Editing a minibinder against Citrus vacuolar proton pump subunit H

The binder covered a largely helical surface of vacuolar proton pump subunit H from Citrus. Methionines, leucines and aromatic rings lined this patch, with charged and polar side chains among them and a loop running on toward the end of the chain. All structures and outcomes here came from computer models, and none was checked by experiment.

Target sequence: MHKDPLFWRDNITNFEENDFQILRVLLTILDTSSDPRALAVACFDLSQFIQYHPAGRVIVTDLKAKERVMKLMNHENTEVTKSALLCIQRLFLGAKYTSFLQA

Starting binder, 76 residues: SEEEAEREIRLLRRLERLLLDLMQENKDAGIEAIREEYGGRDSEEVRREVRELREEFEPAENETREFFREMIRESQ

Co-folded model of the target and the binder:
Amino acid sequence: MHKDPLFWRDNITNFEENDFQILRVLLTILDTSSDPRALAVACFDLSQFIQYHPAGRVIVTDLKAKERVMKLMNHENTEVTKSALLCIQRLFLGAKYTSFLQA
Amino acid sequence: SEEEAEREIRLLRRLERLLLDLMQENKDAGIEAIREEYGGRDSEEVRREVRELREEFEPAENETREFFREMIRESQ
Repeated sequence: MHKDPLFWRDNITNFEENDFQILRVLLTILDTSSDPRALAVACFDLSQFIQYHPAGRVIVTDLKAKERVMKLMNHENTEVTKSALLCIQRLFLGAKYTSFLQA
Repeated sequence: SEEEAEREIRLLRRLERLLLDLMQENKDAGIEAIREEYGGRDSEEVRREVRELREEFEPAENETREFFREMIRESQ
């Protein structure tokens, strides 16, 4: 889980490589993993990409992130639900208006 | 099955309500932040900024309702 804002600012362009390969891996984790820790990290990393990339919400929406993340909003593990709720709010509101939320 | 579809629709409606409620909490927090920035005064600048914030939330709320409407339609 990459919580450091400097990591995201320093590495955001790396996420664009190979047709957003890193994002597609995160989405594959959401589709296929039964590990709550992996699910929570994937949701959180997607939410951070939305925060730090100027077109982040559009990019991850085009990759169908809303459909995957919304299914995790009611997950039994609280770390998964916390990360999914942050991510889904950023997908619908964008990063600007979700800065009022405290993790 | 018909029972599976009914359960999914109930879940989707609960998730829609949860997300819209969280958006409302964000909107209320944003309005409060604007009012604190201006020292609690009710001025034209405060009213304008609150109006602009509400207008930016409205499309997101509408998109949310439309997304869940489509998901429910696909479950039927």

The binder met the target with two helices. On the first, Leu12, Leu15, Leu18, Leu19, Leu22 and Met23 lay along a strip running from target Met70 and Met73 to Phe92 and Leu93, and Asn26 hydrogen-bonded to target Gln89. The second reached from target Tyr97 across Phe92 to Arg57, Lys66 and Met70. Each mutant was made from the best design so far, called the reference, and compared with it.

The thing to know about leucine 18 to lysine with alanine 33 to methionine was that the pair strengthened the predicted interaction. Both sites were on the first helix. Leu18 had rested against target Met73; lysine kept that contact, hydrogen-bonded to the Met73 backbone and reached target Leu85. Ala33 had only grazed target Phe100, whereas methionine packed against it. Binder Met71 also met target Met70. Either longer side chain might have helped, and their shares could not be separated. This mutant became the reference.

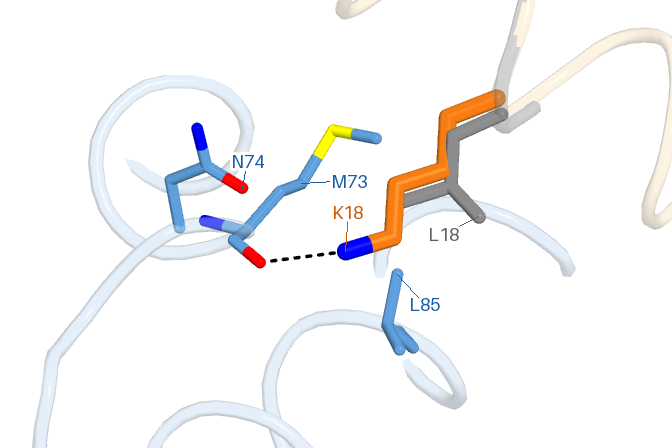
Binder leucine 18 to lysine near target Met73, Asn74 and Leu85, with the old side chain gray, the new one orange and target residues blue. Here and below, any dashes link polar atoms that lie close in one sampled model; the discussion ignores those that don't recur across predictions.

Between the reference and the mutant carrying glutamate 56 to leucine and phenylalanine 67 to asparagine, the better predicted binder was the reference, by far. On the second helix, Glu56 had hydrogen-bonded to target Tyr97, and Phe67 had lain against target Lys66, Glu67, Met70 and Phe92. The mutant could not be placed reliably on the target. Trading a well-packed ring for a small amide seemed the likelier cause, though the other edit also removed a polar partner. Neither was kept.

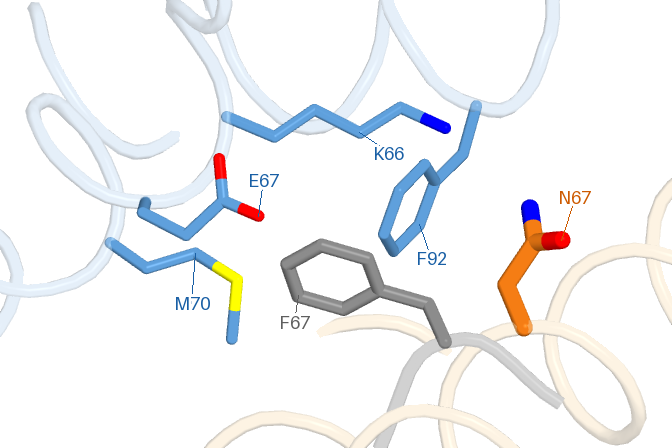
Binder phenylalanine 67 to asparagine, with target Lys66, Glu67, Met70 and Phe92.

At first pass, glutamate 63 to lysine seemed to hurt modelled binding badly. Glu63, on the second helix, had formed a salt bridge with target Arg57, and no dependable complex emerged with lysine there. Reversing the charge presumably turned attraction into repulsion, particularly with target Lys66 nearby. Glutamate stayed.

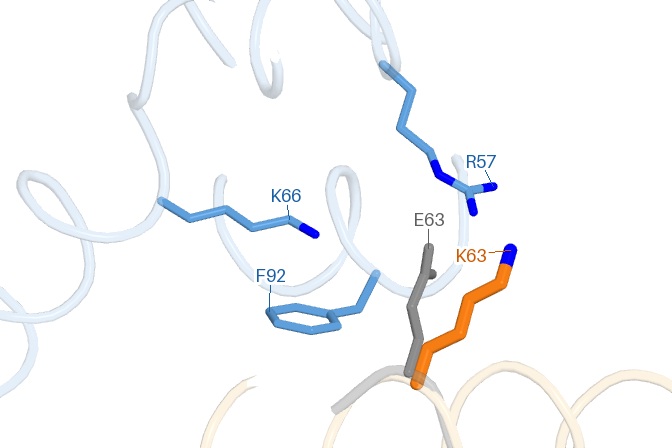
Binder glutamate 63 to lysine, with target Arg57, Lys66 and Phe92.

With alanine 29 to arginine, the mutant was computed to bind much more strongly than the reference. Ala29, on the first helix, had touched target Phe100. Arginine instead lay along target Gln102 and hydrogen-bonded to it. Binder Asn26 gained a bond to the Gln102 backbone, while binder Leu22 and Leu15 reached target Ala103 and Asn74, respectively. Binder Lys18 stopped packing on target Met73, and binder Glu56 lost its bond to target Tyr97. A long hydrogen-bond donor probably helped secure the target's terminal loop, outweighing those losses. Arg29 was carried forward.

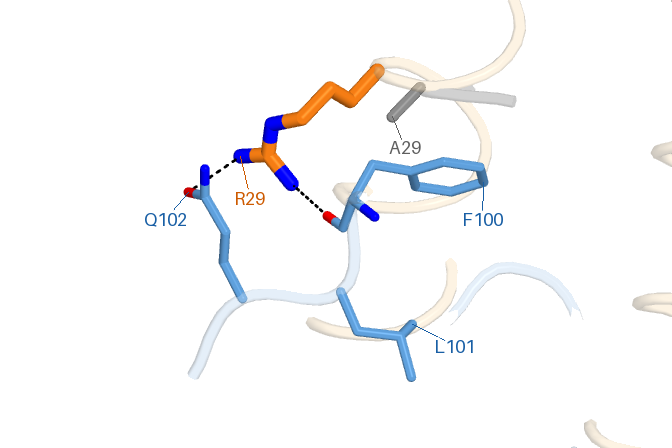
Binder alanine 29 to arginine, with target Phe100, Leu101 and Gln102.

The binder with methionine 33 to tyrosine and threonine 64 to tyrosine was expected to bind far less avidly than the reference. Met33 had leaned on target Phe100, and Thr64, on the second helix, on target Phe92. With both tyrosines, the model found no trustworthy arrangement. A large, rigid ring may have crowded either site, but the pair did not reveal which. Both edits were dropped.

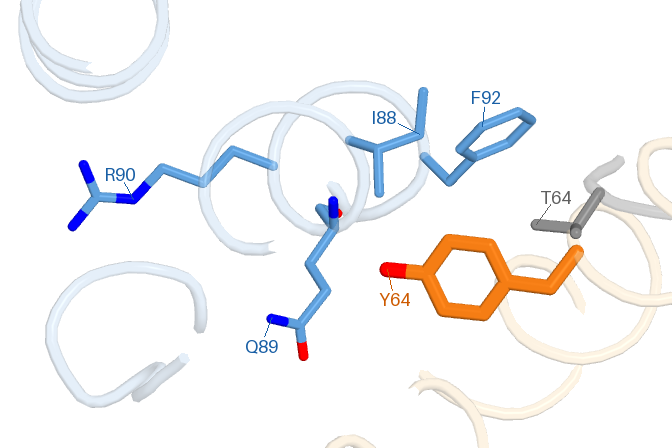
Binder threonine 64 to tyrosine, with target Ile88, Gln89, Arg90 and Phe92.

For threonine 64 to isoleucine, predicted binding improved over the reference. Isoleucine packed on target Phe92, as threonine had. Binder Met23 shifted from Phe92 to target Gln89, and the backbone of binder Leu53 gained a hydrogen bond to target Tyr97. Isoleucine keeps threonine's branched shape without its hydroxyl, which plausibly suited the aromatic face while adding much less bulk than tyrosine. This mutant became the reference.

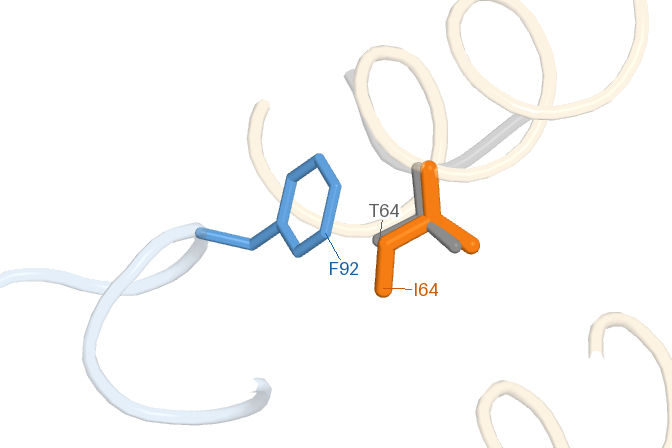
Binder threonine 64 to isoleucine, with target Phe92.

Methionine 23 to isoleucine left the predicted interaction essentially alone. Both side chains packed from the first helix onto target Gln89 and Leu93, although the backbone bond from binder Leu53 to target Tyr97 disappeared. Either medium-sized hydrophobic residue apparently served here, and methionine was retained.

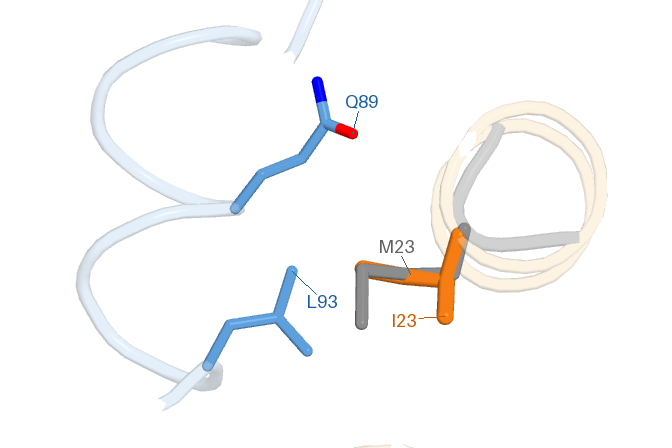
Binder methionine 23 to isoleucine, with target Gln89 and Leu93.

Of the reference and the methionine 33 to glutamate mutant, neither was clearly the better predicted binder. Methionine had packed on target Phe100, which glutamate hardly reached. That so little changed suggested this contact contributed little in the current design. Met33 stayed.

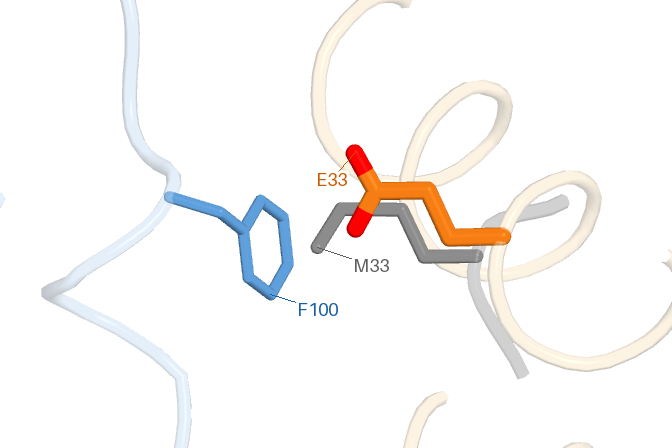
Binder methionine 33 to glutamate, with target Phe100.

Lysine 27 to methionine looked binding-neutral in the model. Neither side chain at this first-helix position made lasting contact with the target, so the added hydrophobic surface presumably had nothing to cover. The bond between binder Leu53 and target Tyr97 again lapsed without evident cost. The edit was not kept.

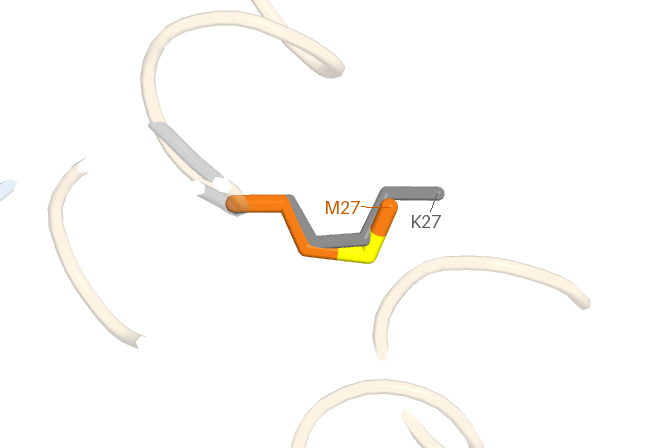
Binder lysine 27 to methionine, with no target residue close enough to be drawn.

With glutamate 32 to arginine, the mutant was computed to bind about as strongly as the reference. This first-helix position stayed clear of the target before and after. Unlike the charge reversal at binder position 63, this one broke no pairing with the target, which probably explained the tolerance. The reference stood.

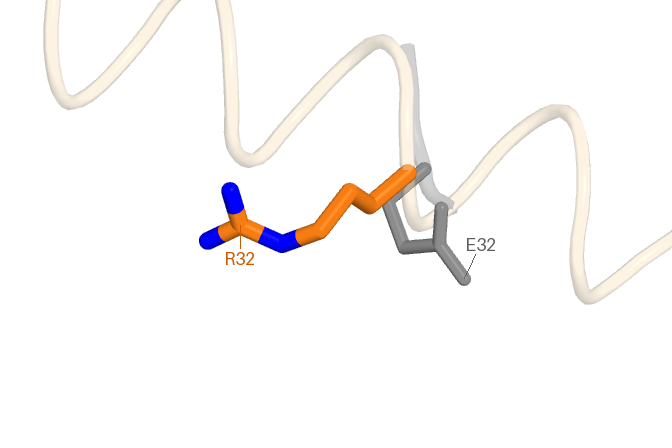
Binder glutamate 32 to arginine, with no target residue near enough to be shown.

The binder with methionine 71 to valine was expected to bind about as avidly as the reference. From the second helix, both residues packed on target Met70, so a shorter nonpolar side chain seemed sufficient. Met71 was retained.

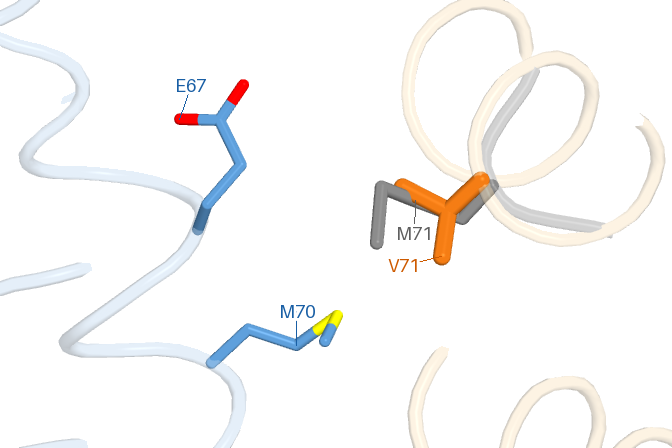
Binder methionine 71 to valine, with target Glu67 and Met70.

For leucine 22 to serine, predicted binding held steady. Leucine had packed on target Leu85 and Ala103; serine kept Leu85, lost Ala103 and hydrogen-bonded to target Gln89. Along the same helix, binder Leu11 and Arg14 engaged target Asn74, and binder Lys18 moved its packing from target Leu85 to Met73. The new contacts may have offset the lost hydrophobic bulk. Leucine stayed.

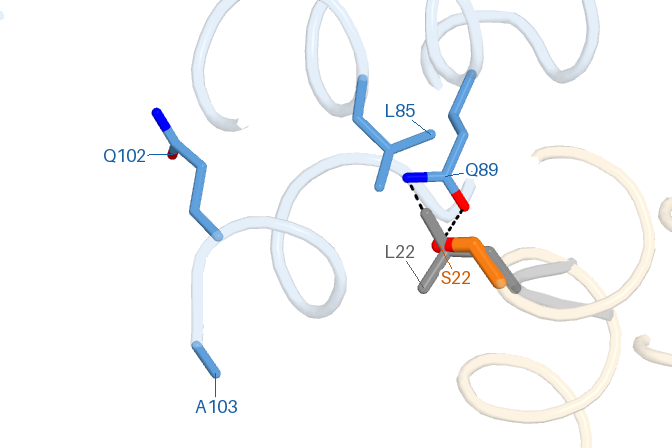
Binder leucine 22 to serine, with target Leu85, Gln89, Gln102 and Ala103.

Phenylalanine 57 to tyrosine made little difference to the modelled interaction. Phe57, on the second helix, had sat against target Leu93, Tyr97 and Phe100. Tyrosine kept Leu93 and Phe100 but lost Tyr97. The shared ring probably did most of the work, with the hydroxyl finding no partner on the target. The edit was set aside.

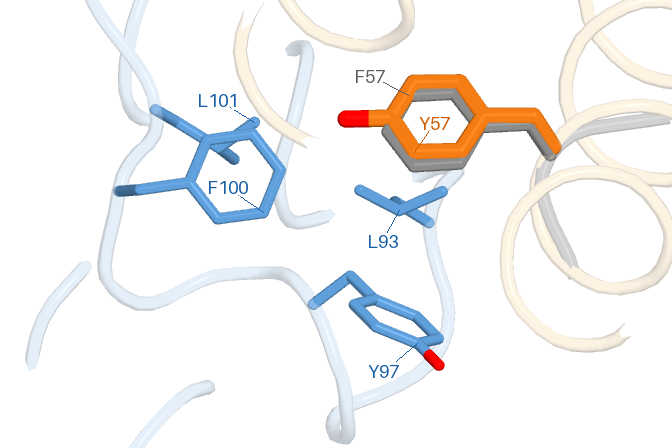
Binder phenylalanine 57 to tyrosine, with target Leu93, Tyr97, Phe100 and Leu101.

Between the reference and the mutant with alanine 60 to glutamate and glutamate 63 to isoleucine, the reference was much the better predicted binder. Ala60 had fitted against target Phe92 and Leu93, while Glu63 paired with target Arg57 and touched Phe92. The mutant had no reliable docked structure. It put a charge against hydrophobic residues and removed a salt bridge, and either could have been responsible. Neither edit was kept.

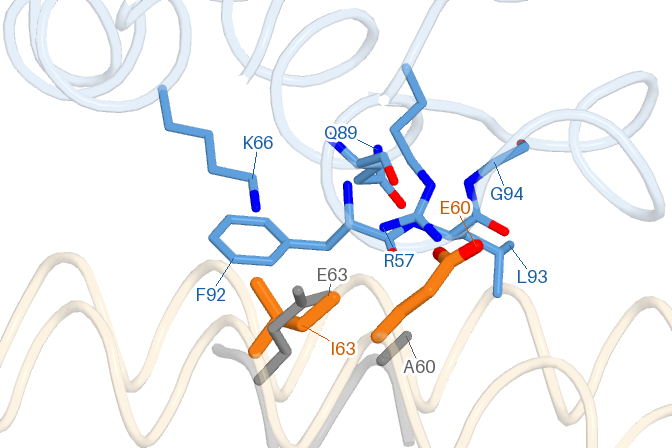
Binder alanine 60 to glutamate and glutamate 63 to isoleucine, overlaid on the earlier design's pose with target Arg57, Lys66, Phe92 and Leu93.

Leucine 53 to alanine seemed to help predicted binding. Alanine kept leucine's packing and backbone hydrogen bond with target Tyr97, and also touched target Phe100. Binder Asn26 and Ile34 reached Phe100 too, and binder Glu56 formed a salt bridge with target Lys96, while binder Met23 left target Leu93. The smaller side chain may have let this part of the target settle closer to both helices. This mutant became the reference.

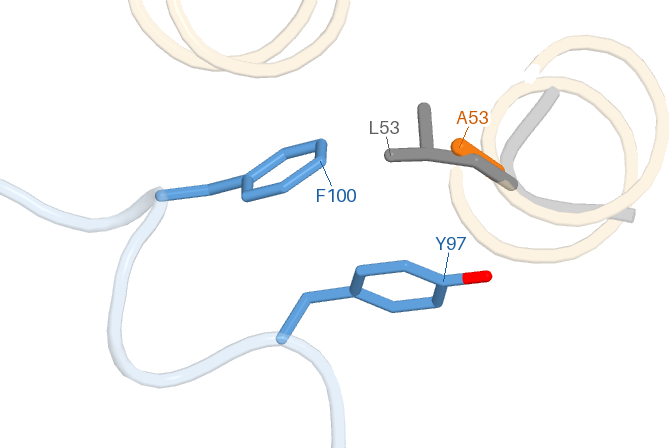
Binder leucine 53 to alanine, with target Tyr97 and Phe100.

With methionine 33 to arginine and phenylalanine 57 to glutamine, the mutant was computed to bind far less strongly than the reference. Met33 had touched target Phe100, and Phe57 had packed among target Leu93, Tyr97 and Phe100. No convincing complex was obtained. Since position 33 had tolerated glutamate and position 57 another ring, losing the aromatic side chain was the stronger suspect, though neither edit was tried alone. Both were discarded.

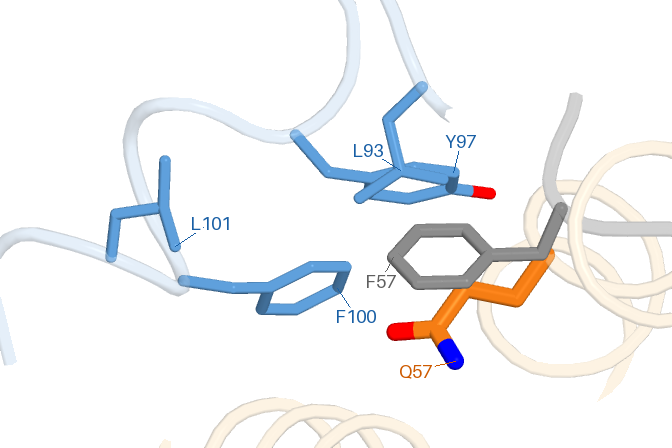
Binder phenylalanine 57 to glutamine, with target Leu93, Tyr97, Phe100 and Leu101.

The best design overall carried leucine 18 to lysine, alanine 29 to arginine, alanine 33 to methionine, leucine 53 to alanine and threonine 64 to isoleucine. It was predicted to bind far better than the starting design, with a confidently modelled interface.

Final binder: SEEEAEREIRLLRRLERKLLDLMQENKDRGIEMIREEYGGRDSEEVRREVREAREEFEPAENEIREFFREMIRESQ

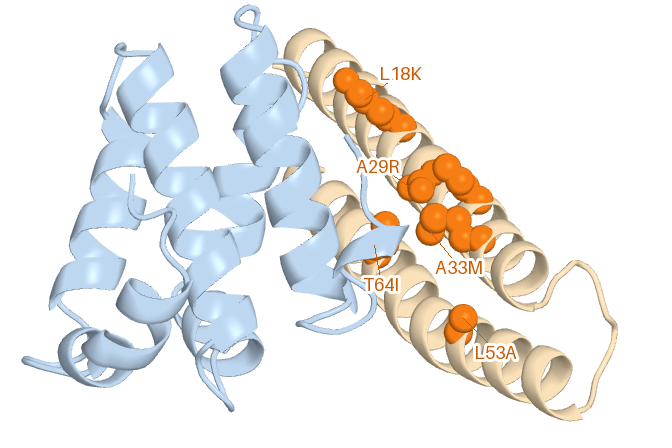
The whole final complex, with the target pale blue, the binder pale orange and side chains that differ from the start as orange spheres.

Against this target, the predictions favored a hydrophobic centre flanked by matched polar partners. Binder Leu19, Ala60, Ile64 and Phe67 covered target Phe92, with a compact nonpolar branch preferred at 64. A ring at binder position 57 lay against target Leu93 and Phe100, and alanine at 53 did better than leucine beside target Tyr97. Toward the edges, the models favored an acid at binder position 63 facing target Arg57 and Lys66, and arginine at 29 along the terminal loop, where it finally bonded to the Phe100 backbone and packed on Gln102. Binder Asn26 and Lys18 supplied further hydrogen bonds, though their contributions were never isolated. Binder positions 22, 23, 27, 32, 33 and 71 each tolerated a substitution without predicted gain.

The clearest thing to avoid, by these predictions, was a positive charge at binder position 63. Paired edits also cautioned, less certainly, against replacing the rings at 57 or 67 with amides, putting a charge at 60, or fitting a bulky ring at 64.